# Mutating a nanobody against a Fluviicola DUF1573 protein

The surface this nanobody covers is a patch of strands and proline-rich loops on a DUF1573 domain-containing protein from Fluviicola. All structures and outcomes below come from a computer model, so they are plausible predictions that no experiment has checked.

Target sequence: MKRILFLGLALSLLSACGSDSPSEVVGYKTTMKIQPVYNAGKVARGEVIQANFVVENTGEYPLVLSDVTPSCSCTISDWSKDPIPPGEKGFVKANVNTEALSAGLVTKGVTILSNTTPARTKVVIQATVIK

Starting nanobody: EVQLLESGGGLVQPGGSLRLSCAASGFTGIPLMMSWVRQAPGKGPEWVSGITASSGKTYYADSVKGRFTISRDNSKNTLYLQMNSLRAEDTAVYYCARYDRDGDGKLFVYRGQGTLVTVSS

This is the structural model for those sequences.
């Protein structure tokens, strides 16, 4: 009866799972510094906004951008495909075509997936479309 | 089956040199980066050095700059770490690491079994 406290036997055997697998290791997390807002200011309708976000790896491990996802009307033109070593800088470049946008304030989002915590980082492109 | 095999560790005196090797096999495609990561007893892992596959550009942690040199021989699928002017604080298990992407673009880091470097007088 009291020897049932040897639950550690069963739990110890169960705790041997998963952690030794070579298939999943992202355990080297890092930190990213990036401007949260690219302000294009006033733009005439029909202009293409060319936003450049500088990405700085502020942590101790290589920063890897796994994916970069734009909102509607926003196109990702390029982004750093190679790991960004500690203290180094990379980029995310996005274009916003304003031809089909209404006049006034517009905000377009870009989501960056990386080996950071949290894994998703949102940045925005802001402009005031005139005329 | 993929494999990373480190070798070349051992016991050296302070100020000495060692050259580590990592033989890679079974991988398909080109890695994003090959790296050396070390773990001293009772401490967390420390990224030491990396070389990008696309450009061959090399990078070093501040703790090893000027003393360590990473290189690779693509014809042999082998990564090297030349370690000069070794210090007691360089004592660690040194792991070869491969940064890769899966079919969904998710990062994987593969790591070998490690090779022990002991720097002791």
């Amino acid at each position: 009866m009291k020897r049932i406290l040897f639950l550690g036997l069963a739990l110890s055997l169960l705790s041997a799972c998963g952690s030794d697998s070579p298939s999943e290791v992202v355990g080297y997390k890092t930190t990213m510094k990036i401007q949260p807002v690219y302000n294009a200011g006033k733009v005439a309708r029909g202009e293409v906004i060319q936003a450049n976000f500088v990405v700085e790896n502020t942590g101790e491990y290589p920063l890897v951008l796994s994916d970069v996802t734009p909102s509607c009307s926003c196109t990702i033109s390029d982004w750093s495909k190679d790991p960004i070593p500690p203290g180094e800088k990379g980029f995310v470049k996005a274009n916003v075509n304003t031809e089909a946008l209404s006049a006034g304030l517009v905000t377009k989002g870009v989501t960056i997936l990386s080996n950071t915590t949290p894994a998703r980082t949102k940045v925005v492109i802001q402009a005031t479309v005139i005329k | 089956e993929v494999q990373l095999l480190e070798s070349g560790g051992g016991l050296v005196q302070p100020g000495g040199s060692l050259r580590l090797s990592c033989a890679a096999s079974g991988f398909t495609g080109i890695p994003l980066m090959m790296s050396w990561v070390r773990q001293a007893p009772g401490k967390g892992p420390e990224w030491v050095s990396g070389i990008t596959a696309s450009s061959g550009k090399t990078y070093y942690a501040d703790s090893v700059k000027g003393r360590f040199t990473i290189s690779r021989d693509n014809s042999k699928n082998t990564l090297y770490l030349q370690m000069n002017s070794l210090r007691a604080e360089d004592t660690a298990v040194y792991y070869c690491a491969r940064y890769d992407r899966d079919g969904d673009g998710k990062l994987f880091v593969y790591r070998g079994q490690g090779t022990l470097v002991t720097v002791s007088s």

Residues are numbered sequentially along each chain, not by an antibody scheme. Each variant is compared with the parent sequence, the best design up to that point.

## Phe108 to Thr

What happens when threonine replaces this phenylalanine in the binder's CDR3 loop?

The variant is expected to be a stronger binder and becomes the parent sequence. Phe108 has no steady contact, whereas Thr108 rests against target Val25. Binder Val109 moves from target Val25 to Val26, adding a hydrogen bond between their backbones, and binder Leu4 gains a backbone hydrogen bond to target Ser23. The smaller, strand-favoring threonine may help CDR3 line up with the target strand.

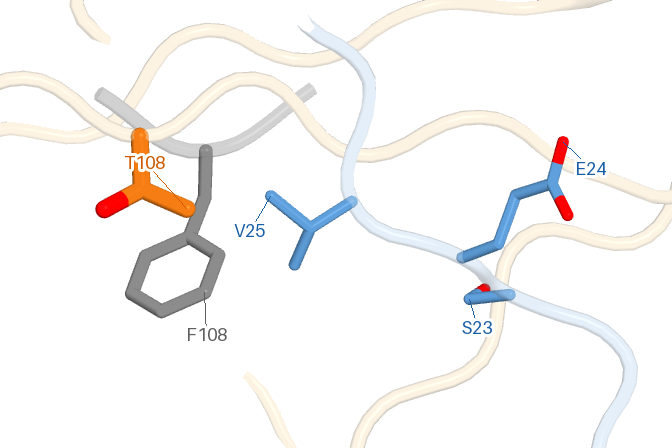
Phe108 to Thr, with the old side chain gray, the new one orange, and target Ser23, Glu24 and Val25 blue. The close-ups each come from a single predicted structure, whose polar contacts are dashed; only those that persist from model to model count as bonds in the text.

## Met33 to Tyr

How does an aromatic ring fare at this CDR1 position?

It is strongly disfavored by the calculation, so methionine stays. Met33 lies against target Pro62, Pro83 and Pro85. Tyrosine loses Pro85, and binder Ser54 loses its hydrogen bond to target Asp82. A rigid ring probably fits among these prolines less well than a flexible chain.

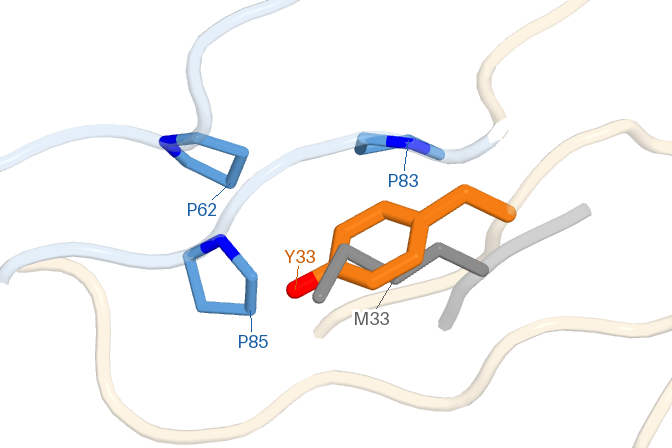
Met33 to Tyr, beside target Pro62, Pro83 and Pro85.

## Arg101 to Leu

What does leucine do in place of this CDR3 arginine?

The variant is expected to be a weaker binder and is set aside. Arg101 touches target Lys81 and hydrogen-bonds to its backbone, while leucine meets target Ser66 instead. New nonpolar contacts appear elsewhere, but apparently do not offset the losses, which include the bond from binder Leu4 to target Ser23.

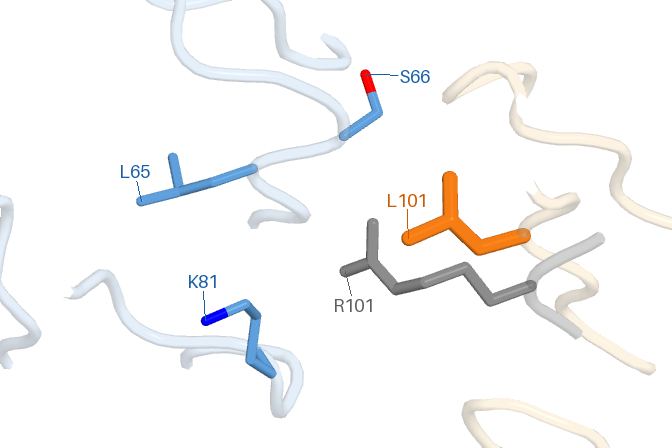
Arg101 to Leu, with target Leu65, Ser66 and Lys81.

## Met33 to Glu

What if the CDR1 methionine becomes an acid?

A much weaker binder is expected, and Met33 is retained. Glutamate keeps only target Pro83, and the pose shifts, breaking the CDR3 contact with target Val25 and the backbone bond to target Val26. Placing a charge among nonpolar proline rings is likely costly.

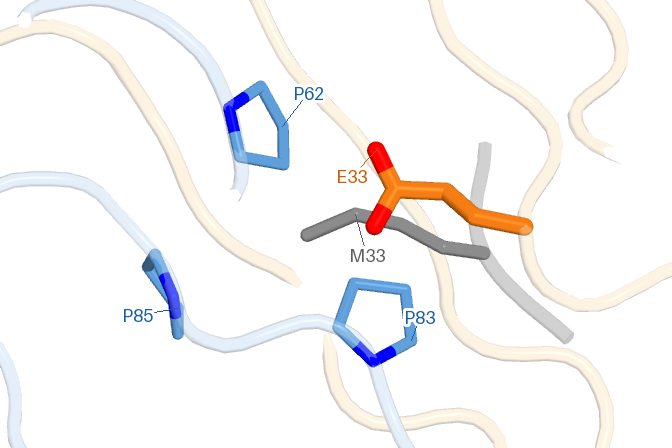
Met33 to Glu, near target Pro62, Pro83 and Pro85.

## Ser54 to Asp

How does aspartate compare with serine in CDR2?

The calculation disfavors it, leaving the parent sequence unchanged. Ser54 hydrogen-bonds to target Asp82, whereas aspartate finds no lasting partner and may be repelled by that acid. A new salt bridge from binder Lys57 to target Asp82 does not appear to compensate.

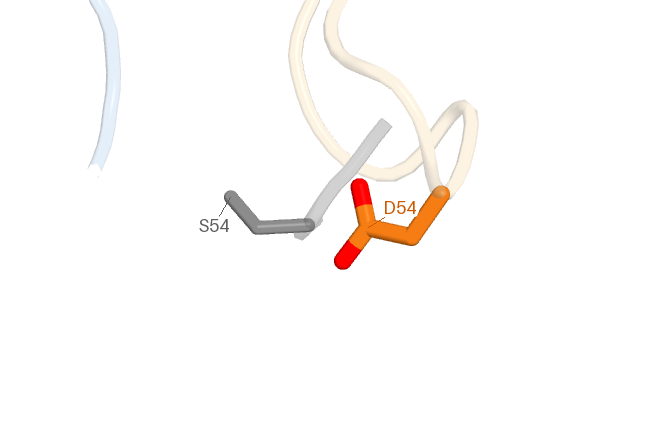
Ser54 to Asp, with the old binder laid onto the new pose and no target residue close enough to draw.

## Tyr99 to Phe

What comes of removing this CDR3 tyrosine's hydroxyl?

The mutation is favored by the calculation and joins the parent sequence. Tyr99 touches target Pro62, Val64 and Pro83. Phenylalanine keeps only Pro62, while binder Leu32 picks up target Val64. The contacts alone do not explain the gain, though a hydroxyl may be costly to bury in such nonpolar surroundings.

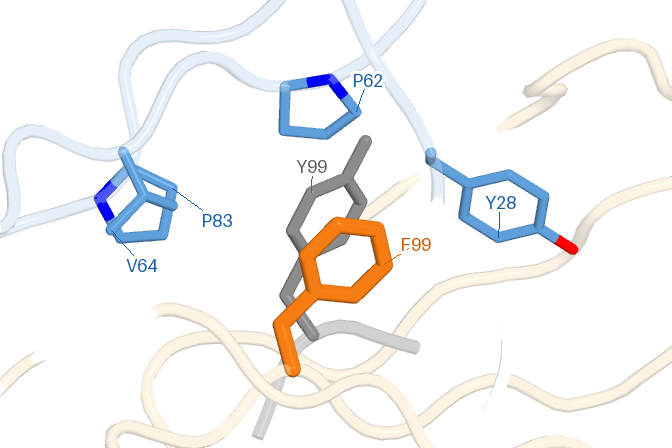
Tyr99 to Phe, with target Tyr28, Pro62, Val64 and Pro83.

## Lys106 to Arg

Does it matter which positive side chain sits at this CDR3 position?

Predicted binding is about the same, so lysine stays. Lys106 only grazes target Ser66 and Leu113, and arginine comes near the like charge of target Arg120. Neither seems to contribute much.

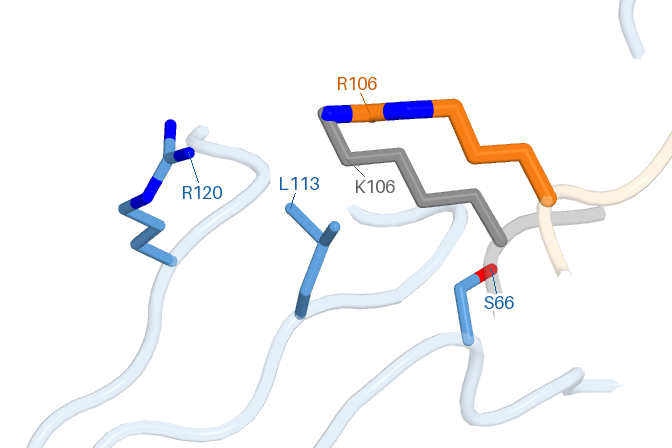
Lys106 to Arg, near target Ser66, Leu113 and Arg120.

## Thr108 to Pro

What follows when the new CDR3 threonine becomes proline?

The variant is expected to be a weaker binder and is dropped. Proline loses threonine's contact with target Val25, and binder Arg101 loses its hydrogen bonds to the backbone of target Leu65 and Lys81. Proline's constrained backbone may reshape the loop.

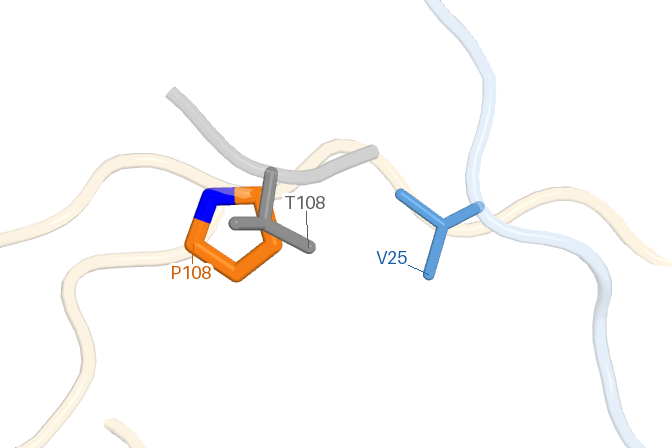
Thr108 to Pro, beside target Val25.

## Leu107 to Ser

How does a small polar residue fare in place of this CDR3 leucine?

It is disfavored by the calculation, and leucine is kept. Leu107 sits against target Val64 and Asn115. Serine retains Val64 and hydrogen-bonds to target Ser66, but gives up Asn115. The new bond seems to be worth less than leucine's nonpolar bulk.

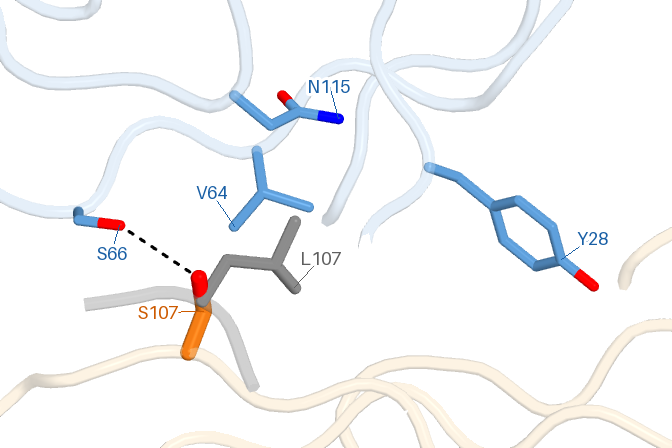
Leu107 to Ser, with target Tyr28, Val64, Ser66 and Asn115.

## Arg101 to Lys

What happens when lysine supplies the positive charge at binder position 101?

The variant is expected to be a far weaker binder, so arginine remains. In this parent sequence, Arg101 hydrogen-bonds to the backbone of target Leu65 and Lys81. Lysine merely brushes target Leu65 and Ser66, and the bond from binder Ser54 to target Asp82 also goes. Arginine's branched, hydrogen-donating tip probably matters more than charge alone.

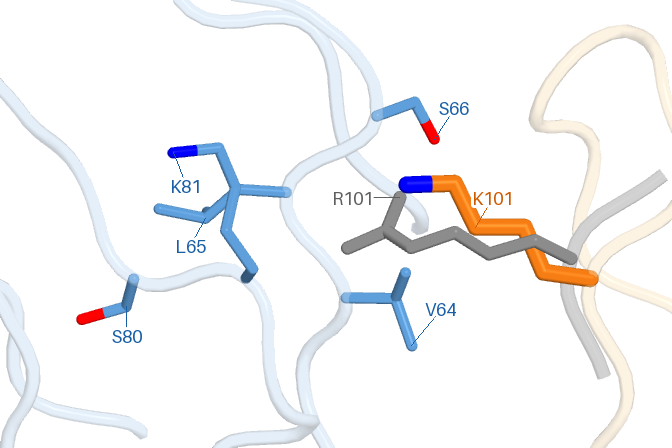
Arg101 to Lys, with target Val64, Leu65, Ser66, Ser80 and Lys81.

## Val109 to Ile

What does an extra carbon do at this CDR3 position?

The calculation has no clear preference, and valine stays. Both residues touch target Val26 and Tyr28 and make the same backbone hydrogen bond with Val26, suggesting that the added carbon fits but offers little.

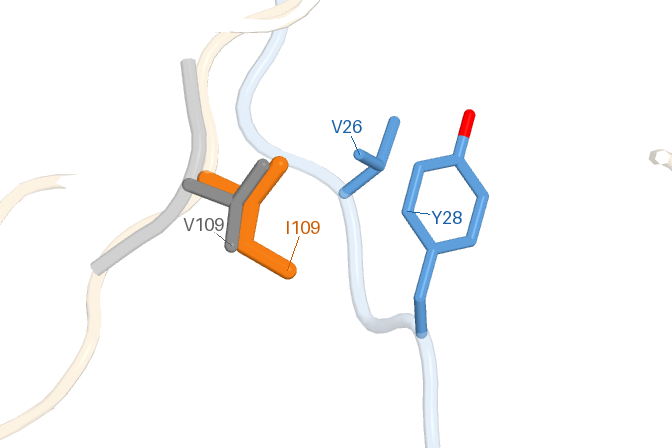
Val109 to Ile, beside target Val26 and Tyr28.

## Thr52 to Leu

What if this CDR2 threonine becomes leucine?

A stronger binder is expected, and the mutation is carried forward. Thr52 makes no persistent contact, while leucine reaches target Pro83 with no other contacts changing. Covering more of that nonpolar ring is the likely benefit.

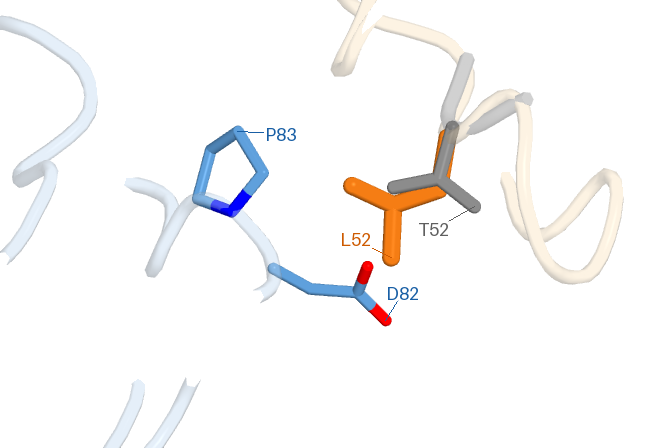
Thr52 to Leu, with target Asp82 and Pro83.

## Leu52 to Glu

How does glutamate fare at the same position?

The calculation heavily disfavors it, so Leu52 is retained. The contact with target Pro83 disappears, and a negative charge lands near target Asp82. Lost packing and repulsion probably both contribute.

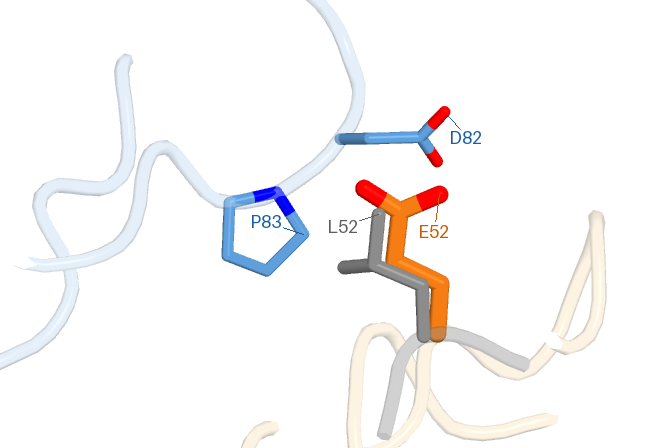
Leu52 to Glu, with target Asp82 and Pro83.

## Arg101 to Ser

What is the effect of shortening binder Arg101 to serine?

The variant is expected to be a much weaker binder and is not kept. Serine has no steady contact and seems too short to replace arginine's bonds to the backbone of target Leu65 and Lys81. Leucine's smaller penalty here may reflect its contact with target Ser66, although its parent sequence differs.

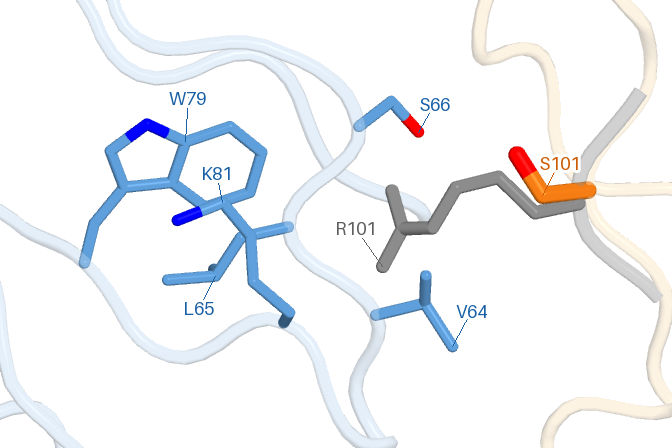
Arg101 to Ser, with target Val64, Leu65, Ser66, Trp79 and Lys81.

## Val109 to Tyr

What does an aromatic side chain do at binder position 109?

It is strongly disfavored by the calculation, and valine remains. Tyrosine still touches target Tyr28 but loses both the packing and the backbone bond with target Val26. Binder framework residues Val37 and Pro45 also lose target Tyr28. Since isoleucine is tolerated, the ring is probably too bulky.

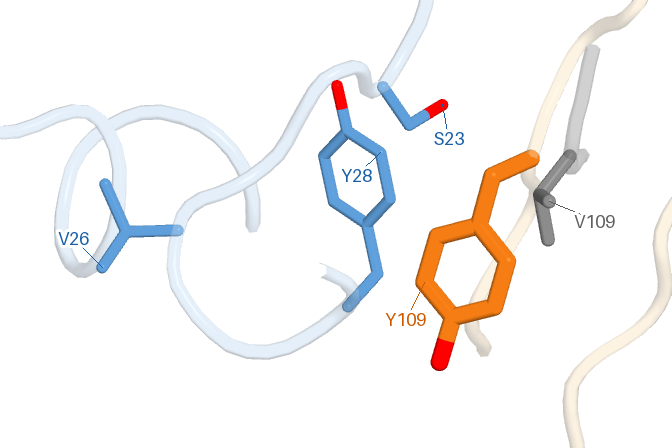
Val109 to Tyr, near target Ser23, Val26 and Tyr28.

## Thr52 to Leu, Tyr99 to Phe and Phe108 to Thr together

The best design carries these three mutations. It is expected to be a much stronger binder than the starting nanobody, and its interface is predicted with confidence.

Final sequence: EVQLLESGGGLVQPGGSLRLSCAASGFTGIPLMMSWVRQAPGKGPEWVSGILASSGKTYYADSVKGRFTISRDNSKNTLYLQMNSLRAEDTAVYYCARFDRDGDGKLTVYRGQGTLVTVSS

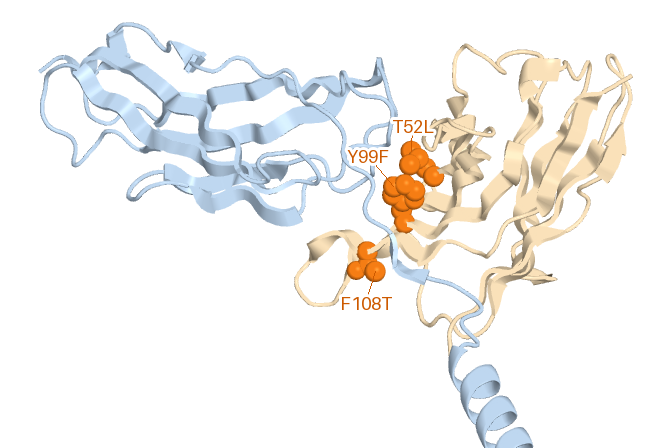
The final complex, with the target pale blue, the binder pale orange, and side chains that differ from the start as orange spheres.

## What does this target want from a binder?

The predictions favor nonpolar side chains against target Pro62, Val64 and Pro83, supplied by binder Met33, Leu52, Phe99 and Leu107. They also favor well-placed hydrogen-bond donors, with binder Arg101 reaching the backbone of target Leu65 and Lys81, and binder Ser54 meeting target Asp82.

Along the target strand from Glu24 to Val26, they prefer compact, branched residues: threonine at binder position 108 and valine or isoleucine at 109. Binder Trp47, Tyr59 and Arg111 also contribute contacts, though no variant tests them.

The predictions argue against acids at binder positions 33, 52 and 54, tyrosine at 33 or 109, serine at 107, proline at 108, and replacing Arg101, even with lysine.